Scientist: The target is a putative Fis family transcriptional regulator from Kangiella, or possibly one domain of it: MTKTDKKTEKLIVKTLTDACHVLTDSVEGFEWLTHFVDYDAFPQSLEIVCIFDTEDSLSKALQEHQDSFIGSVISDKLQSINVPLKNHAKQINFDSEEACEKEHKGNWARRFLSQ

The starting design is a 77-residue minibinder: DREERREAFLEKLREQYELRVEIRAELAPEDPAAAAALEEFEEGFEEFLEEVEEDEELDEDEMRRMFFALMRYARRR

Modelled complex:
């Protein structure tokens, strides 16, 4: 990693830590998130996956348009560190622990390979 | 040599792991979730290494996705 890549990663980690606190406090069923990044194709390679506890809580959140709220929280915070997400719909994705348990026995590493 | 390139790439991911440990240690005095995550990072990295050892056909992009899948942000406990 270059010096710039390490600085960017540090800012992203601090920013997503803050975003996760906001989202777990304000969105019912929100459990955790992670990000994927390849600094050789940054920022378009940046992907955030938000994980809900159950299919029902995720479905309810989507019906209530909380995906737009989650997207704005994450995008606004990343914008503040000059990391714009040009395509929110492709760069922020949603899933659930329940789906991973049913389809991949709770193995998130394997589930993310299938995507 | 494919094995040599694979080990070189894993050393790059170890550098990212160590950076995330350093960042979380900086946050820990003011963020209990960051403090709780430090032990999870070691367990997550060991799990990642086991998965990679079991599947020698994983490419660099796949190894990167598996690595980040185990490096989670979660609520405070």

Where do they meet?

Colleague: The binder's first helix lies along the target's helix from Lys6 to Lys14. Its third helix and terminal loop cover the target's strand from Trp32 to Phe36, and reach Ala109, Phe112 and Leu113. All structures and binding effects here are computed, not measured. Each candidate is compared with the best design so far, the parent sequence.

Scientist: Binder Ile23 rests against the target's Lys10, Val13 and Lys14. What does Ile23Val do?

Colleague: It is predicted to be beneficial, and enters the parent sequence. Valine keeps the same partners, so the smaller branched side chain apparently suffices, though that hardly explains the gain.

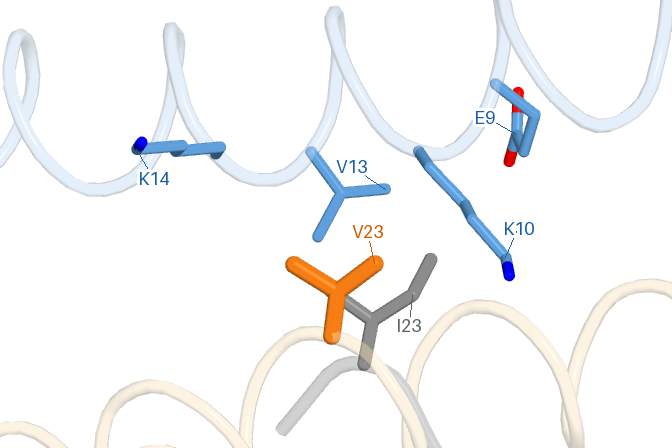
Ile23Val beside target Lys10, Val13 and Lys14, with the old side chain gray, the new one orange and target residues blue. These views use one predicted model apiece and draw its polar contacts as dashes; the discussion ignores those that don't recur across predictions.

Scientist: What about Phe41Tyr, Glu51Asp and Tyr73Lys? Phe41 has no steady contact, and Glu51 pairs with target Arg110. Tyr73 nestles among target Val13, Leu16, Thr17 and Cys20 and the strand, hydrogen bonding to Leu33 and His35.

Colleague: They are expected to reduce affinity sharply, and no reliable binding arrangement emerges. A charged lysine in that largely nonpolar pocket is a plausible cause, but it isn't tested alone.

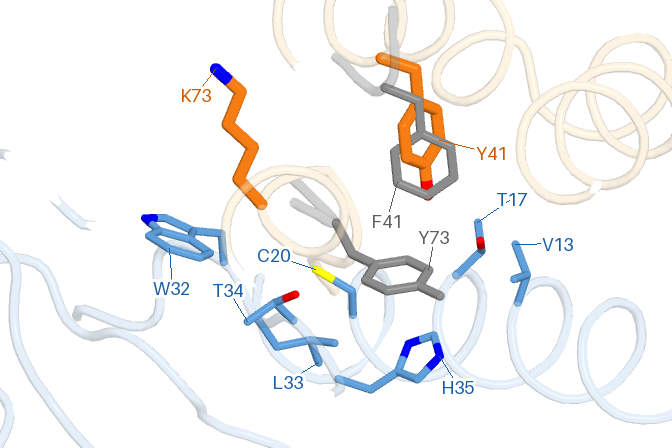
Tyr73Lys and Phe41Tyr, overlaid on the parent's pose, with target Val13, Thr17, Leu33 and His35.

Scientist: Take Glu22Leu, Phe68Asn, Met71Tyr and Arg72Tyr. On the target, Glu22 pairs with Lys10, Phe68 touches His35 through Val37, and Arg72 lies on Trp32. The backbones of Phe68 and Met71 bond to Thr34.

Colleague: This set is predicted to be strongly deleterious, leaving the binder's placement uncertain. Changing several residues along the target's strand may disturb their fit, though no single edit can be blamed.

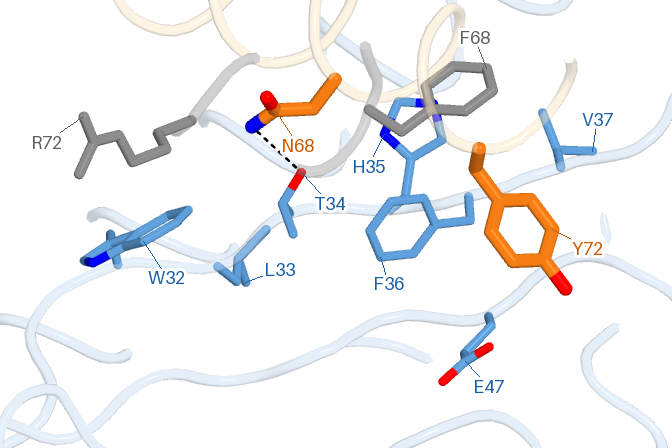
Phe68Asn and Arg72Tyr near target Trp32, Thr34, His35 and Phe36.

Scientist: Binder Arg75 touches target Thr24 and forms a salt bridge with Asp25. How does Arg75Leu fare?

Colleague: The prediction is neutral, so arginine stays. Leucine makes no lasting contact, suggesting that this salt bridge adds little or that shifts elsewhere offset its loss.

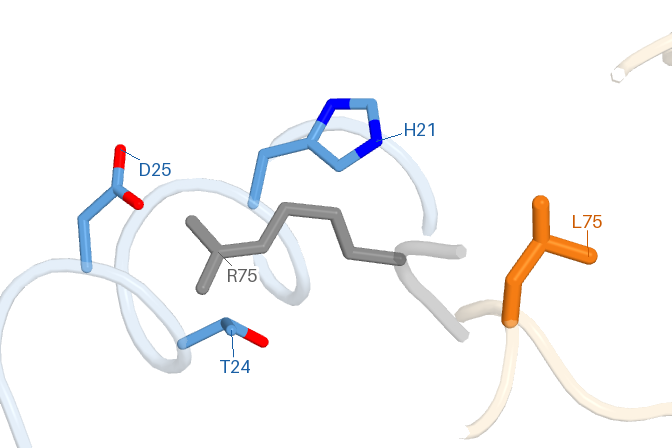
Arg75Leu with target His21, Thr24 and Asp25.

Scientist: Consider Leu19Ile, Met71Phe and Arg72Gln. Leu19 contacts target Met1, Lys6 and Lys10, Met71 bonds through its backbone to Thr34, and Arg72 lies on Trp32.

Colleague: Together they are expected to enhance affinity, and all are carried forward. Ile19 meets target Lys6, Glu9 and Lys10, while Gln72 stays on Trp32. Phe71 keeps the backbone bond and reaches target Val13. That added hydrophobic contact may help, but the credit belongs to the group.

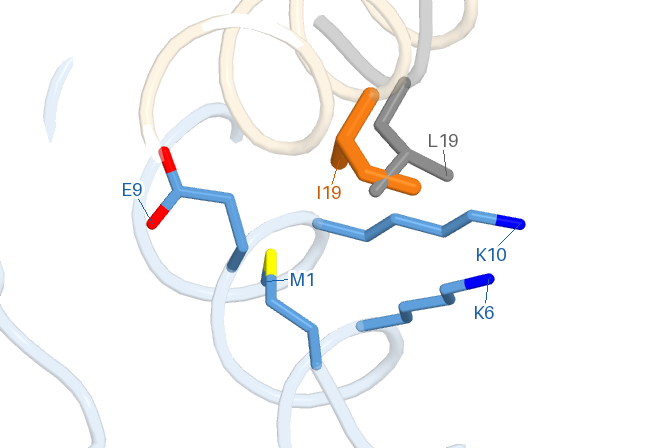
Leu19Ile with target Met1, Lys6, Glu9 and Lys10.

Scientist: And Leu13Phe, where the binder's leucine leans on target Phe36?

Colleague: It is predicted to be deleterious. The new ring holds no steady target contact, perhaps because it is too bulky to sit as leucine does.

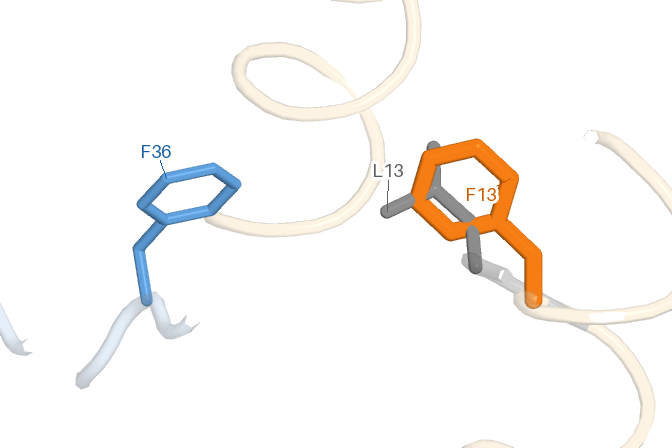
Leu13Phe with target Phe36.

Scientist: Binder Phe68 now touches target Thr34, His35, Phe36, Glu47, Val49 and Phe112, and its backbone bonds to Thr34. What happens with Phe68Gly?

Colleague: The edit is predicted to be beneficial, and joins the parent sequence. Only the backbone bond remains there, while binder Lys12 gains contact with target Met1 and Glu15 pairs with Lys6. Glycine usually destabilizes helices, but removing the ring may let the binder settle better. The asparagine tried here came with other edits, so it can't test that idea.

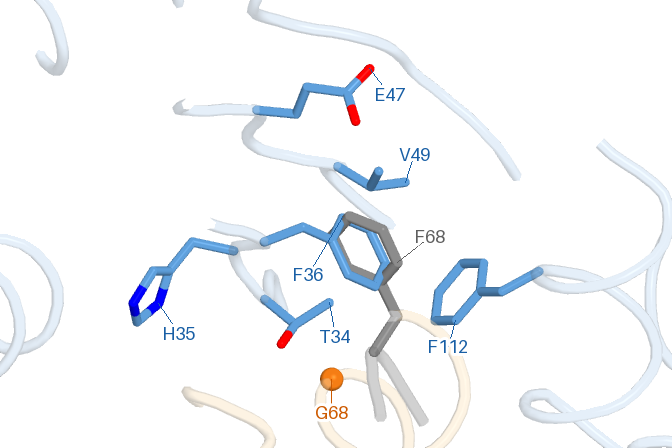
Phe68Gly with target Thr34, His35, Phe36 and Phe112.

Scientist: Suppose we combine Glu15Pro, Glu62Gln, Arg65Phe and Met66Phe. On the target, Glu15 binds Met1 and Lys6, and Glu62 and Met66 touch Leu113. Arg65 lies on Phe36 and Phe112 and pairs with Glu47.

Colleague: Expected affinity falls steeply. Pro15 still touches target Met1, Gln62 keeps Leu113, Phe65 meets Phe36, Phe112 and Leu113, and Phe66 moves to Ala109. The salt bridges to Lys6 and Glu47 are gone, however, and proline may distort the first helix.

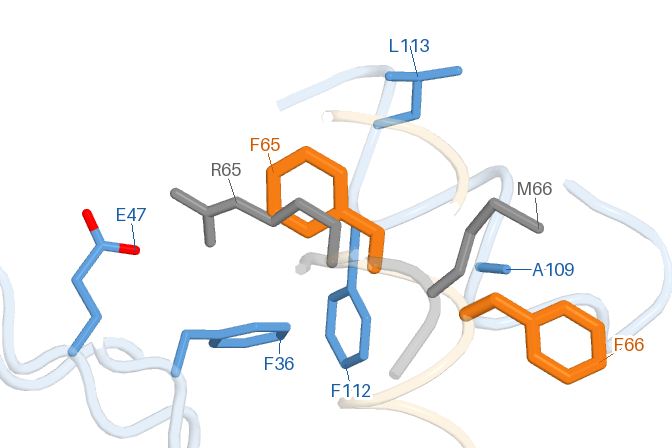
Arg65Phe and Met66Phe with target Phe36, Glu47, Ala109, Phe112 and Leu113.

Scientist: How about Gln16Phe, Glu22Met and Arg65Gln? Gln16 touches target Met1, Glu22 pairs with Lys10, and Arg65 bridges to Glu47 beside Phe36 and Phe112.

Colleague: They are predicted to be highly deleterious, and the binder docks differently. Phe16 loses contact, Met22 lands on target Ala109 and Arg110, and Gln65 occupies the pocket around Val13 and Leu33. The lost charge pairs may have helped set the original orientation.

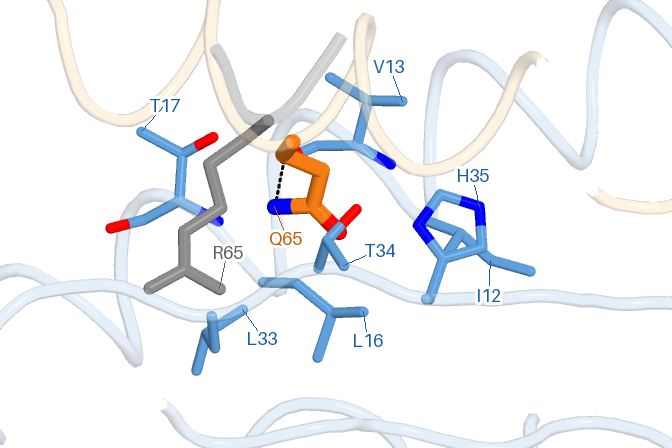
Arg65Gln, with the parent overlaid on the candidate's pose, near target Val13, Leu16, Leu33 and His35.

Scientist: Now take Gln16His, Phe71Leu, Ala74His and Arg76Asp. Gln16 touches target Met1, and Phe71 contacts Val13 and Thr34. Ala74 grazes Cys20, His21, Glu31 and Trp32, and Arg76 brushes His21.

Colleague: This candidate is expected to reduce affinity. His16 adds target Tyr39 and a hydrogen bond to Glu9, His74 meets Trp32, and Asp76 makes no stable contact. Leu71 loses target Val13, and binder Arg20 loses its bonds to Glu9 and His35. Those losses may outweigh the gains.

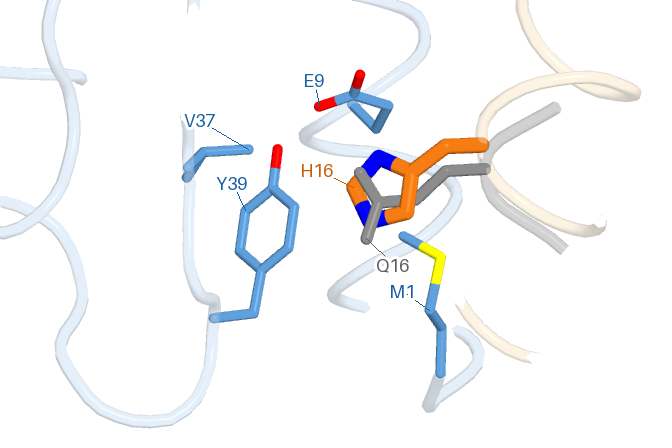
Gln16His with target Met1, Glu9, Val37 and Tyr39.

Scientist: What follows from Gln16Arg, Leu27Phe and Tyr73Ser? Gln16 sits on target Met1, Leu27 on Lys14 and Thr17, and Tyr73 between the target's helix and strand.

Colleague: A large loss of affinity is predicted, with no dependable model of the complex. Serine would leave the tyrosine's pocket mostly empty, though the other edits may contribute.

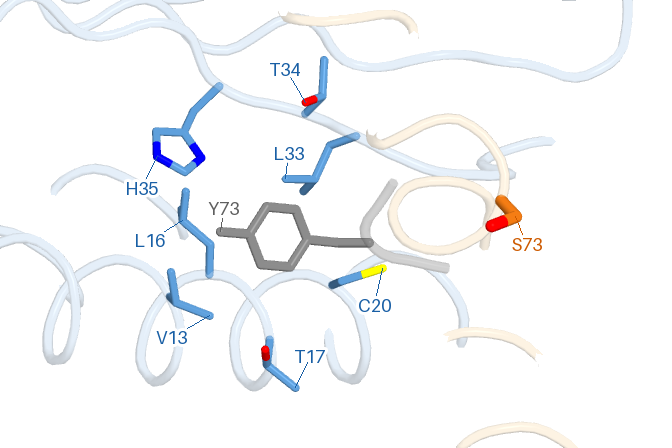
Tyr73Ser, overlaid on the parent's pose, with target Val13, Leu16, Leu33 and His35.

Scientist: What about Glu51Asp alone? In this parent sequence, Glu51 has no persistent target contact.

Colleague: It is predicted to be neutral and isn't adopted. Aspartate keeps the charge and also stays clear of the target, so it probably wasn't the main problem when it accompanied Tyr73Lys.

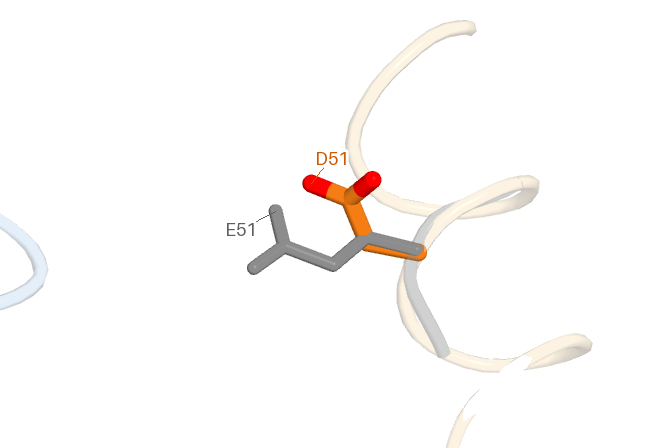
Glu51Asp, with no target residue close enough to draw.

Scientist: Consider Phe9Leu, Ala34Val, Phe45Tyr and Ala69Val. Of these, only Ala69 steadily touches the target, at Trp108, Ala109 and Phe112.

Colleague: The combination is expected to enhance affinity, and becomes the parent sequence. Val69 retains target Ala109 and Phe112, and the others remain off the interface. Valine may fill that nonpolar patch better, or the binder's own packing may improve; the contacts don't settle it.

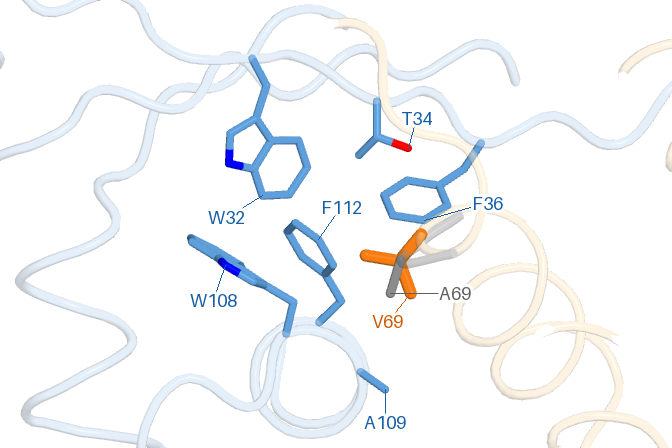
Ala69Val with target Trp108, Ala109 and Phe112.

Scientist: Binder Ala74 only skims target Cys20, His21, Glu31 and Trp32. What does Ala74Leu do?

Colleague: The predicted effect is deleterious. Leucine finds no steady partner, binder Phe71 loses its bond to target Thr34, and Tyr73 loses Val13 and Leu16. The extra bulk seems to displace the loop.

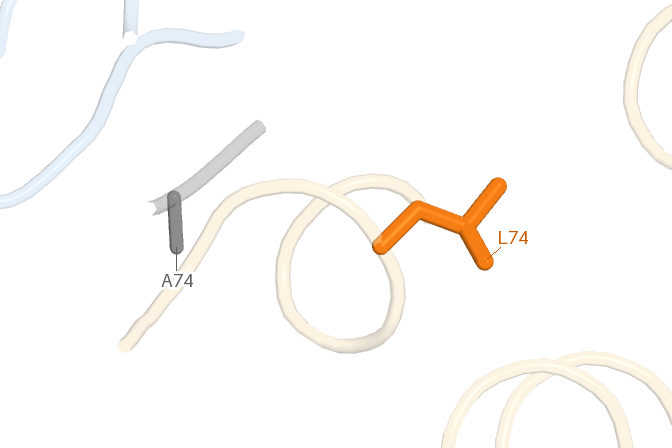
Ala74Leu, with the parent overlaid on the candidate's pose and no target residue close enough to draw.

Scientist: And Gln16Met, Tyr73Gln and Ala74Met? Gln16 touches target Met1 and Glu9, Tyr73 fills its pocket and bonds to Leu33 and His35, and Ala74 sits at the rim.

Colleague: They are expected to reduce affinity greatly. Met16 adds target Val37 and Tyr39, while Met74 makes only glancing contact. Gln73 keeps the Leu33 backbone bond and hydrogen bonds to Val13 and Thr17, but loses Leu16 and His35. Polar bonds probably cannot replace the buried ring.

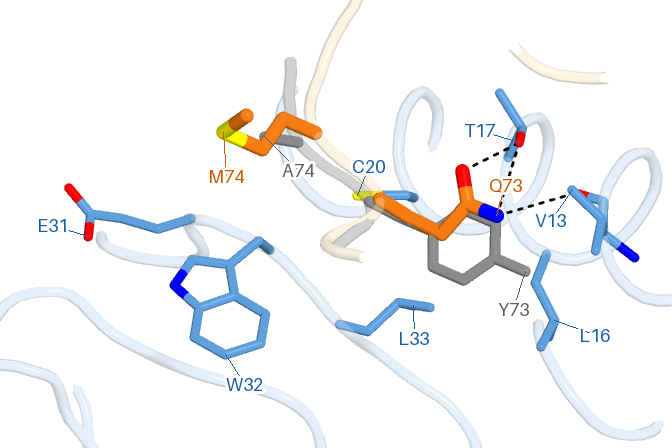
Tyr73Gln and Ala74Met with target Val13, Thr17, Cys20 and Leu33.

Scientist: How do Leu27Met, Arg64Asp and Gln72Trp fare? Leu27 touches target Lys14 and Thr17, Arg64 pairs with Asp38, and Gln72 rests on Trp32.

Colleague: The prediction is strongly deleterious. Met27 keeps only target Thr17, Trp72 stays on Trp32, and Asp64 merely grazes Phe36. Reversing the charge near target Asp38 could turn attraction into repulsion, although that edit isn't isolated.

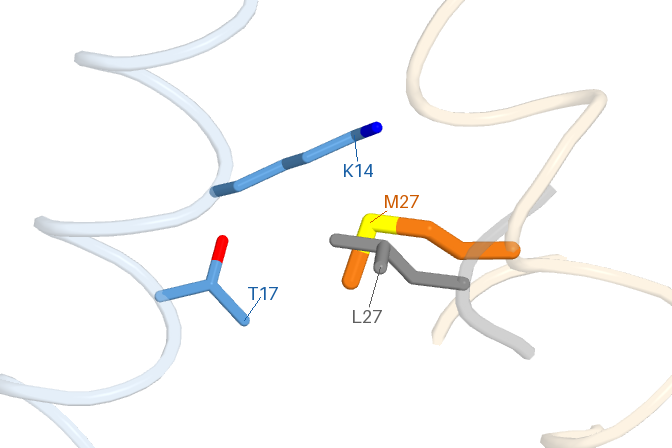
Leu27Met with target Lys14 and Thr17.

Scientist: What about Phe71Asn, Gln72Phe and Arg77Glu? Phe71 contacts target Val13 and Thr34, Gln72 touches Trp32, and Arg77 brushes Thr17 and His21.

Colleague: Affinity is expected to drop markedly. Asn71 trades its contacts for hydrogen bonds to target His35, Phe72 stays on Trp32, and Glu77 has no steady partner. Losing both the hydrophobic contact and the strand bond at position 71 may explain it.

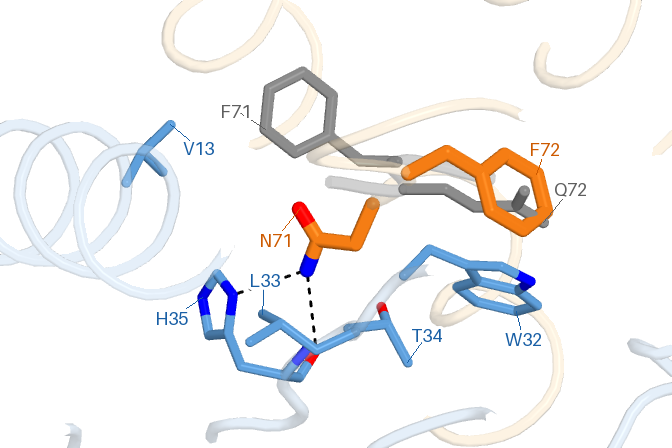
Phe71Asn and Gln72Phe with target Val13, Trp32, Thr34 and His35.

Scientist: Which design comes out best?

Colleague: The one carrying Phe9Leu, Leu19Ile, Ile23Val, Ala34Val, Phe45Tyr, Phe68Gly, Ala69Val, Met71Phe and Arg72Gln. It is predicted to be far better than the start, with a confidently modelled interface: DREERREALLEKLREQYEIRVEVRAELAPEDPAVAAALEEFEEGYEEFLEEVEEDEELDEDEMRRMFGVLFQYARRR

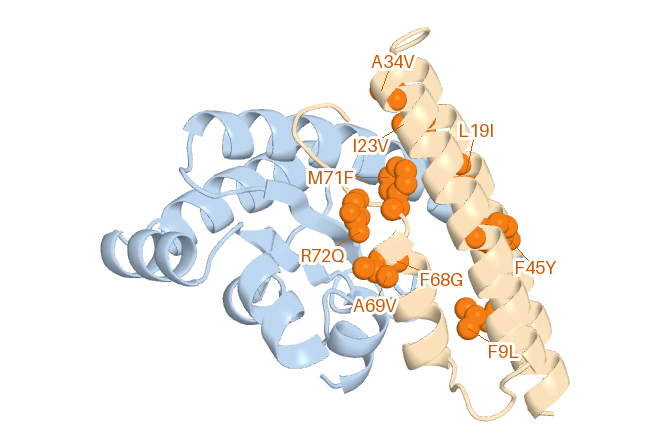
The final complex, with the target pale blue, the binder pale orange and side chains that differ from the start as orange spheres.

Scientist: So what does this target want from a binder?

Colleague: The predictions favor Tyr73 in the pocket between the target's helix and strand, with backbone bonds from binder positions 68, 71 and 73 to target Thr34 and Leu33. Around it, they favor glycine at 68, valine at 69, phenylalanine at 71 and a small residue at 74. Compact, branched side chains at 19, 23 and 27 suit the target's helix. Binder Glu15, Arg20, Arg64 and Arg65 complement target Lys6, Glu9, Asp38 and Glu47.

They disfavor phenylalanine at 13 and leucine at 74. Every candidate that replaces Tyr73, removes the charge at 65, reverses it at 64 or puts an aromatic at 72 is also predicted to bind far worse, though those warnings rest on combined edits.